# Fitting a minibinder to a loop and a helix of ZapC

An exposed backbone needs well-aligned hydrogen-bond partners, while a nonpolar patch needs side chains that match its shape. This site on the cell division protein ZapC, from Psychromonas ingrahamii, posed both problems to a 63-residue minibinder. All structures and binding changes described here were computed, not measured.

Target sequence: MCKKTHRIIDFRPQANWYWLFDHNRAILTLNMGDRVIDIVYKPEMLILKFDQPVFFTIEDVANYMDLFEGPALGDYWPALRSQIILHALVANQFHKPIMPKNWLFESSVGEQPRVHKGDHIILKSSAIKEAKKYFVLDNDENFILCMLIEKSHGLTFNRNFVQFQIVKVTYDKIFATKADCNTLSQYV

Starting binder: NNPGEEKEYTFDFGKLDEKNQIFYKEYVLYKLKKETGLEWTDVEKEVKKLKDGTIRLTIRARP

Binder residues Asp12, Lys15, Asn20 and Tyr24 hydrogen-bonded to the target loop running from Arg12 to Ala15. The binder's Phe23, Glu26, Tyr27 and Tyr30 covered a target helix bearing Ile58, Val61, Ala62 and Met65. Each step applied one or more swaps to the best binder so far, called the reference.

## The strands and their neighbours

In step 1, the Phe11→Leu, Asp12→Trp and Tyr27→Phe variant's predicted grip was slightly looser than before. Phe11 had rested on target Met65, which leucine only grazed. Trp12 kept the backbone hydrogen bond to target Arg12, and Phe27 kept tyrosine's partners while adding target Ile58. Poorer cover of Met65 may explain the dip, though no swap was isolated. The starting design remained the reference.

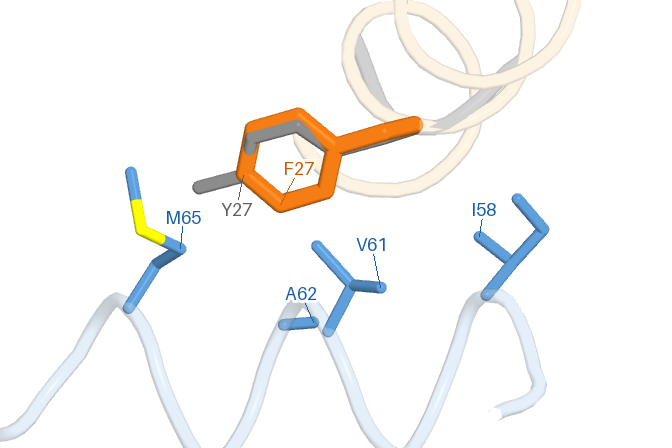
Tyr27→Phe beside target Ile58, Val61, Ala62 and Met65, with the old side chain gray, the new one orange and target residues blue. The close-ups each come from a single predicted structure, whose polar contacts are dashed; the description keeps to bonds found in a majority of the models.

Compared with the reference, the step 2 binder carrying Gly14→Ser, Thr54→Ile and Ile55→Tyr showed a large loss of predicted affinity. Gly14 and Thr54 had only brushed the target around Ile9, and Ile55 had no lasting contact. The variant could not be placed reliably, so contacts offered no explanation.

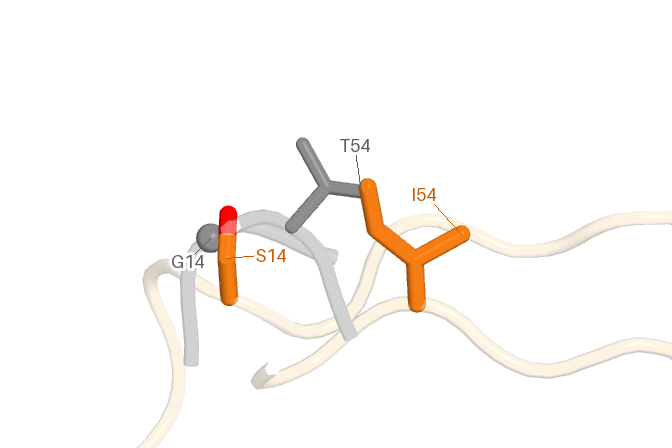
Gly14→Ser and Thr54→Ile, with the old binder laid onto the new pose.

## The face against the target helix

With Phe23→Tyr and Glu26→Lys in step 3, affinity was expected to fall sharply. Phe23 had lain between the target's loop and helix, and Glu26 against target Ile58. An added hydroxyl might have been hard to accommodate in that largely nonpolar space, but the new binding arrangement was too uncertain to tell.

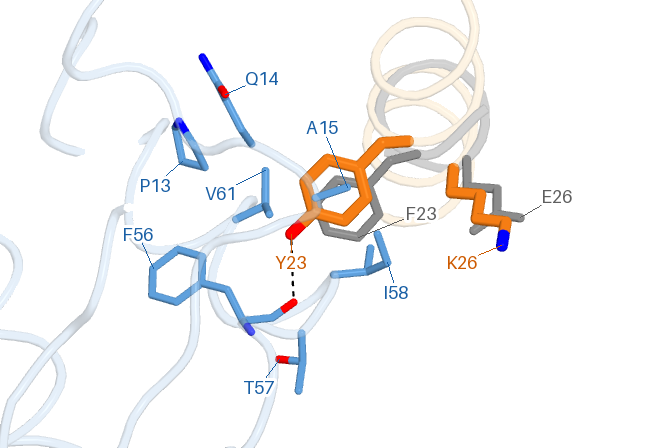
Phe23→Tyr and Glu26→Lys near target Gln14, Ala15, Ile58 and Val61.

In step 4, the Glu26→Met and Tyr30→Arg variant's modelled hold was looser than the reference's. Met26 still touched target Ile58. Tyr30 had covered target Ile58, Glu59 and Ala62, whereas arginine kept Ala62, formed salt bridges with Glu59 and Asp66, and hydrogen-bonded to Asn63. Water competes for such polar partners, so they may have been poor compensation for the ring.

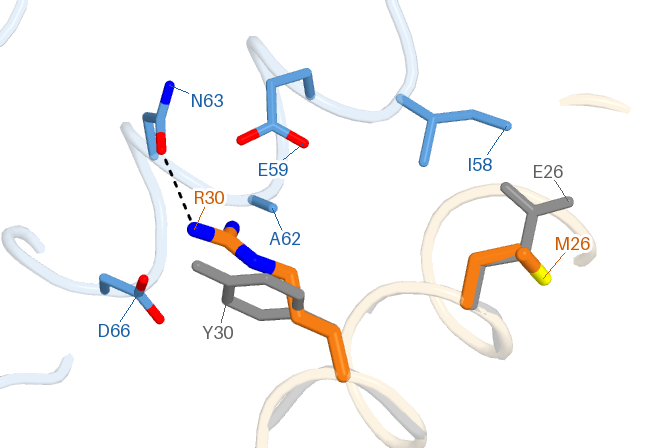
Tyr30→Arg and Glu26→Met near target Ile58, Glu59, Ala62, Asn63 and Asp66, with the old binder laid onto the new pose.

Against the reference, Phe23→Leu alone in step 5 showed essentially no change in predicted affinity. Leucine lost target Thr57 but still reached Gln14, Ala15, Ile58 and Val61, suggesting that an aromatic ring was dispensable here. The reference stayed as it was.

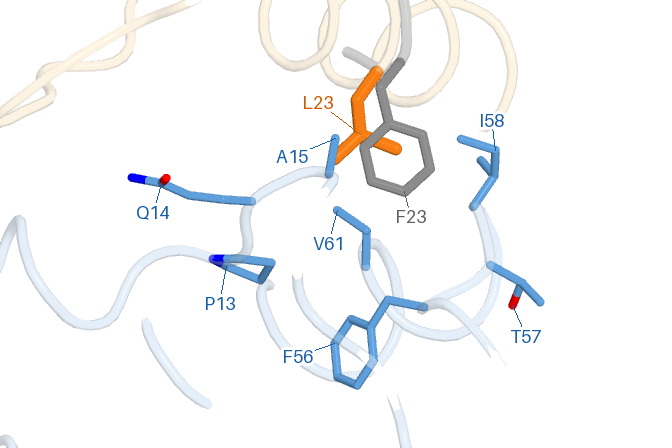
Phe23→Leu among target Gln14, Ala15, Thr57, Ile58 and Val61.

When the binder carried Tyr30→Ile in step 6, its computed affinity fell steeply. Where tyrosine had spanned target Ile58, Glu59 and Ala62, isoleucine scarcely reached Ile58. Being nonpolar was apparently insufficient without the ring's length and breadth, and Tyr30 was retained.

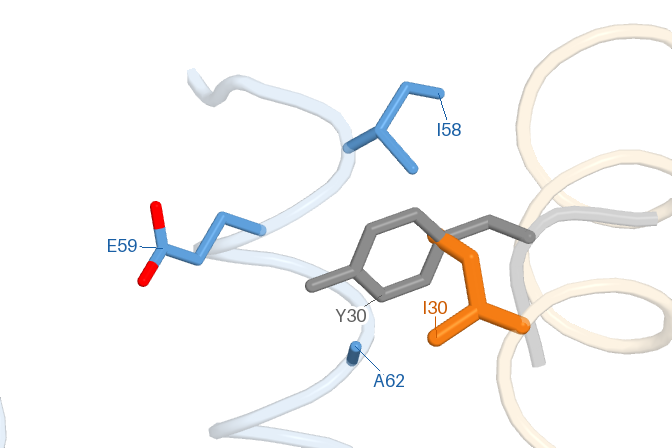
Tyr30→Ile opposite target Ile58, Glu59 and Ala62.

## The binder helix beside the target loop

In step 7, the Asn20→Thr variant's predicted grip was tighter than before. Both residues leaned on target Gln14 and hydrogen-bonded to the backbone of Ala15. Nearby, binder Tyr24 gained target Val61 and Met65, and Tyr30 gained a hydrogen bond to target Asp66, although some other packing was lost. Threonine, being less flexible, may have made the same loop bond at a lower cost. This variant became the reference.

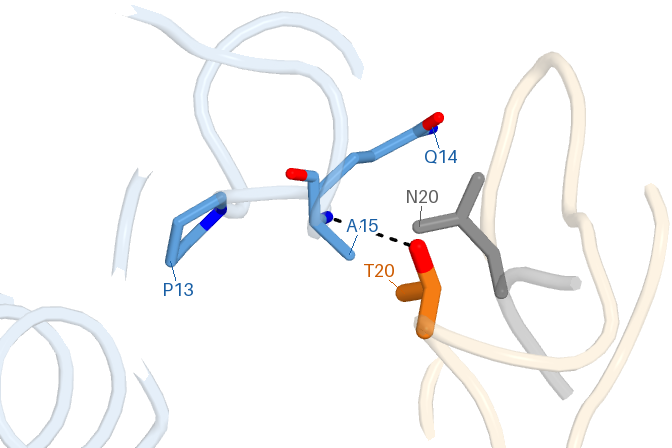
Asn20→Thr beside target Pro13, Gln14 and Ala15.

Relative to that reference, Thr20→Asp with Phe23→Leu in step 8 brought no clear change in modelled affinity. Aspartate kept the bond to target Ala15 and added one to Gln14. Leucine kept target Val61 and gained Gln14, but gave up Ala15, Thr57 and Ile58. Gains and losses may have cancelled, and the pair was not adopted.

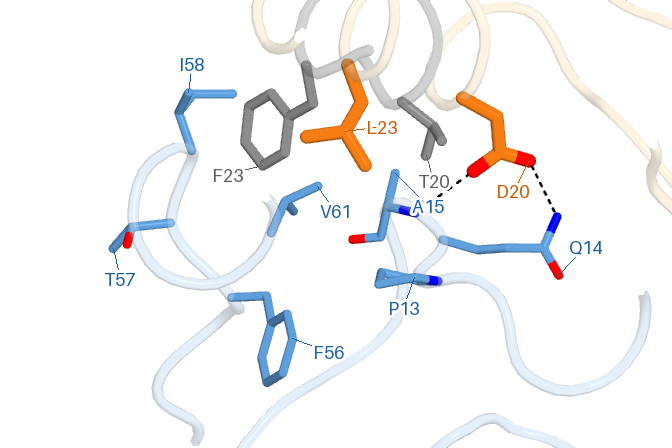
Phe23→Leu and Thr20→Asp near target Gln14, Ala15, Ile58 and Val61.

Given Thr20→Met, Phe23→Ile and Tyr24→Ser in step 9, the binder's affinity was predicted to drop greatly. No dependable model of the complex emerged. Methionine lacked the hydroxyl that Thr20 had offered target Ala15, and serine was probably too short to replace Tyr24's bond to the backbone of target Pro13, but the blame could not be apportioned.

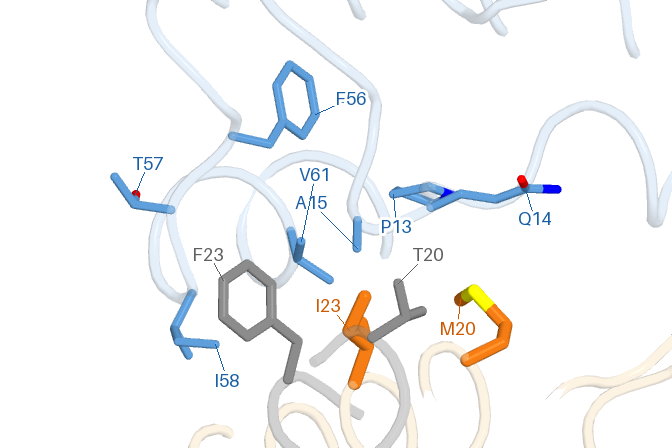
Phe23→Ile and Thr20→Met near target Pro13, Gln14, Ala15 and Val61.

## Around the first strand and its loop

In step 10, the Thr10→Val, Asp12→Tyr and Phe23→Leu variant's computed hold was slightly tighter. Position 10 had no stable target contact in either form, and Tyr12 preserved the backbone bond to target Arg12. Leu23 kept target Ala15 and Val61 but lost Thr57 and Ile58, while binder Tyr27 and Tyr30 regained Val61 and Ile58, respectively. No single cause stood out, and all three swaps entered the reference.

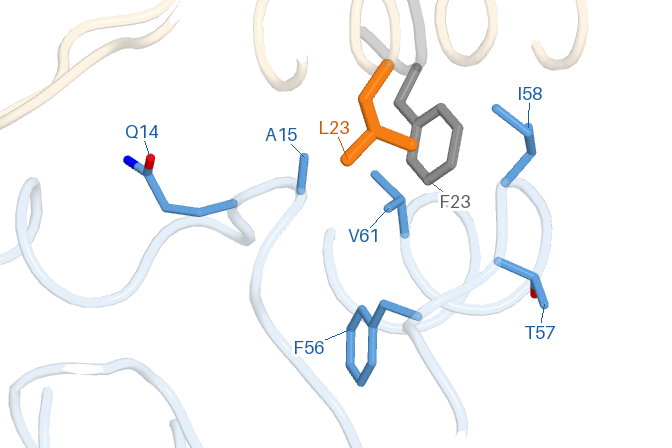
Phe23→Leu near target Ala15, Thr57, Ile58 and Val61.

Next to this reference, the step 11 binder with Val10→Thr and Gly14→Ser showed about the same predicted affinity. Position 10 stayed out of the interface. Glycine had only skimmed the target, whereas serine settled against its Ile9 and hydrogen-bonded to its Asp10. Neither swap was kept.

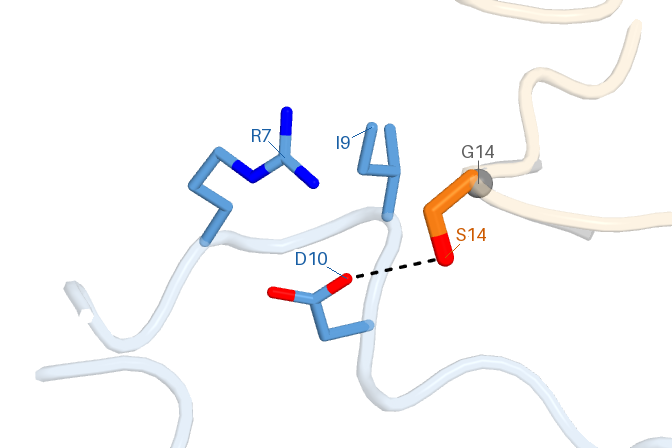
Gly14→Ser beside target Arg7, Ile9 and Asp10.

With Gly14→Ser alone in step 12, affinity was expected to hold steady. The contacts with target Ile9 and Asp10 reappeared, perhaps merely repaying the cost of displacing water. Gly14 stayed, though the result suggested that serine alone had not caused the loss in step 2.

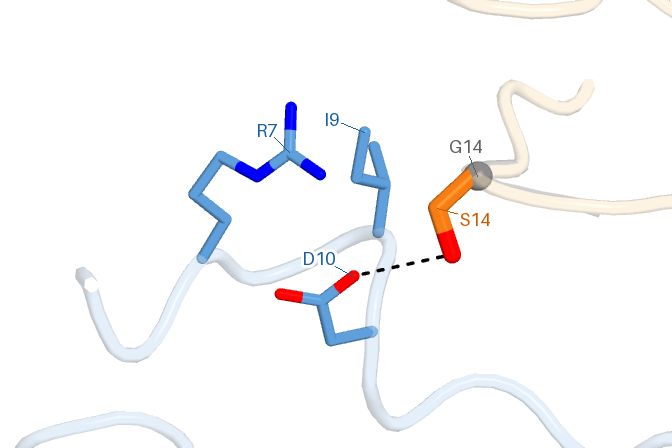
Gly14→Ser with target Arg7, Ile9 and Asp10.

## Both flanks of the target loop

In step 13, the Thr20→Leu, Glu26→Ile and Thr54→Val variant's predicted grip was far looser. Ile26 maintained contact with target Ile58, and Val54 moved against Ile9. Leucine, however, could not make the hydrogen bonds that Thr20 by then formed with target Gln14 and Ala15. The backbone bonds from binder Tyr12 and Lys15 also vanished, suggesting that a polar residue at position 20 helped secure the whole loop.

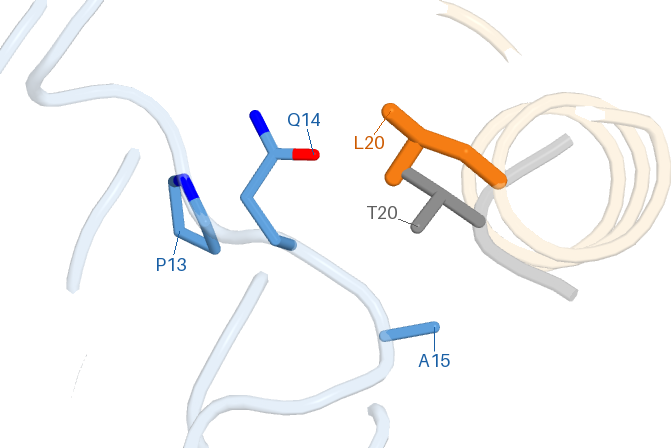
Thr20→Leu beside target Pro13, Gln14 and Ala15.

Compared with the reference, the step 14 binder carrying Tyr12→Asp and Glu26→Lys showed a slight gain in modelled affinity. The contacts did not explain it: position 12 still bonded to target Arg12 through its backbone, and position 26 still lay on Ile58. Longer-range attraction to target Arg12 and Glu59 was one possibility. Both swaps were carried forward, which also made Phe23→Tyr the likelier culprit in step 3.

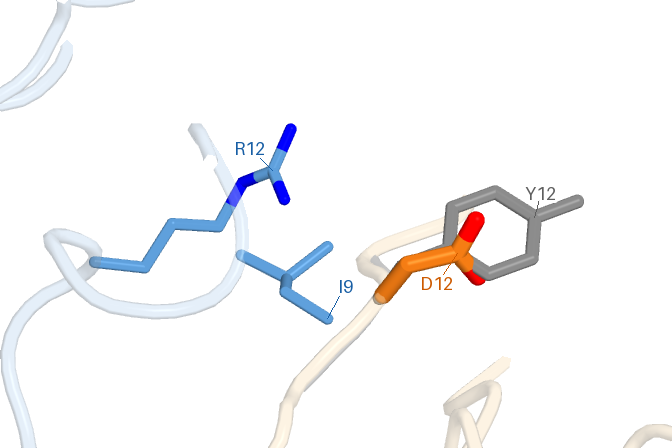
Tyr12→Asp near target Ile9 and Arg12.

When step 15 introduced Thr20→Asn, Lys26→Glu and Ile55→Tyr, computed affinity fell. Asparagine kept the bond to target Ala15 but lost that to Gln14, as did the backbone of binder Lys15. Glu26 still met target Ile58, and position 55 still lacked a steady partner. The loss was consistent with undoing earlier gains, though Tyr55 may also have contributed.

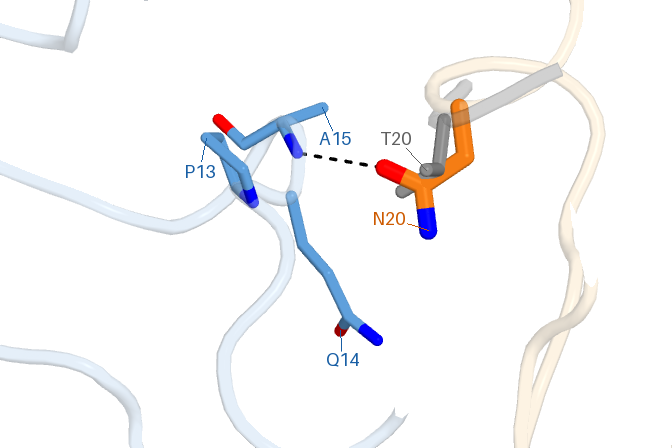
Thr20→Asn beside target Pro13, Gln14 and Ala15.

In step 16, the Asp12→Tyr, Thr20→Asp and Thr54→Arg variant's predicted hold was slightly looser. Asp20 preserved threonine's hydrogen bonds, and Arg54 reached target Ile8. Binder residues 12 and 13 lost their hold on target Arg12, while Phe13 and Gly14 engaged target Asp10. A shifted strand pairing may have been responsible, and the reference was unchanged.

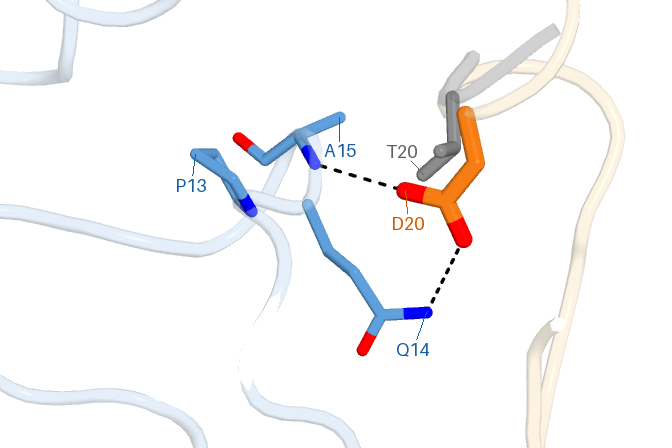
Thr20→Asp beside target Pro13, Gln14 and Ala15.

## The whole interface

The best design came from step 14. It differed from the start by Thr10→Val, Asn20→Thr, Phe23→Leu and Glu26→Lys, and was predicted to bind far better, with a confidently modelled interface.

Final binder: NNPGEEKEYVFDFGKLDEKTQILYKKYVLYKLKKETGLEWTDVEKEVKKLKDGTIRLTIRARP

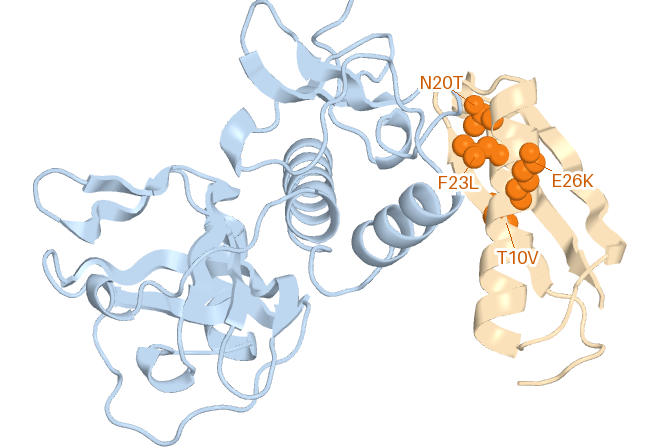
The final complex, with the target pale blue, the binder pale orange and side chains that differ from the start as orange spheres.

Along the target loop, the predictions favored backbone hydrogen bonds from binder positions 12 and 15, with Tyr24 reaching target Pro13 and a small hydrogen-bonding side chain at position 20. Threonine there gave the only gain traced to a single swap, and aspartate appeared tolerable. Designs with leucine or methionine there fared far worse, though each carried other swaps.

Against the target helix, they favored leucine or phenylalanine at binder position 23 and retention of Phe11, Tyr27 and especially Tyr30, with lysine at position 26 a possible small help. They argued against a short branched residue at 30 and, less certainly, against arginine at 30 or tyrosine at 23. Extra polar contacts at the rim brought no predicted benefit on their own.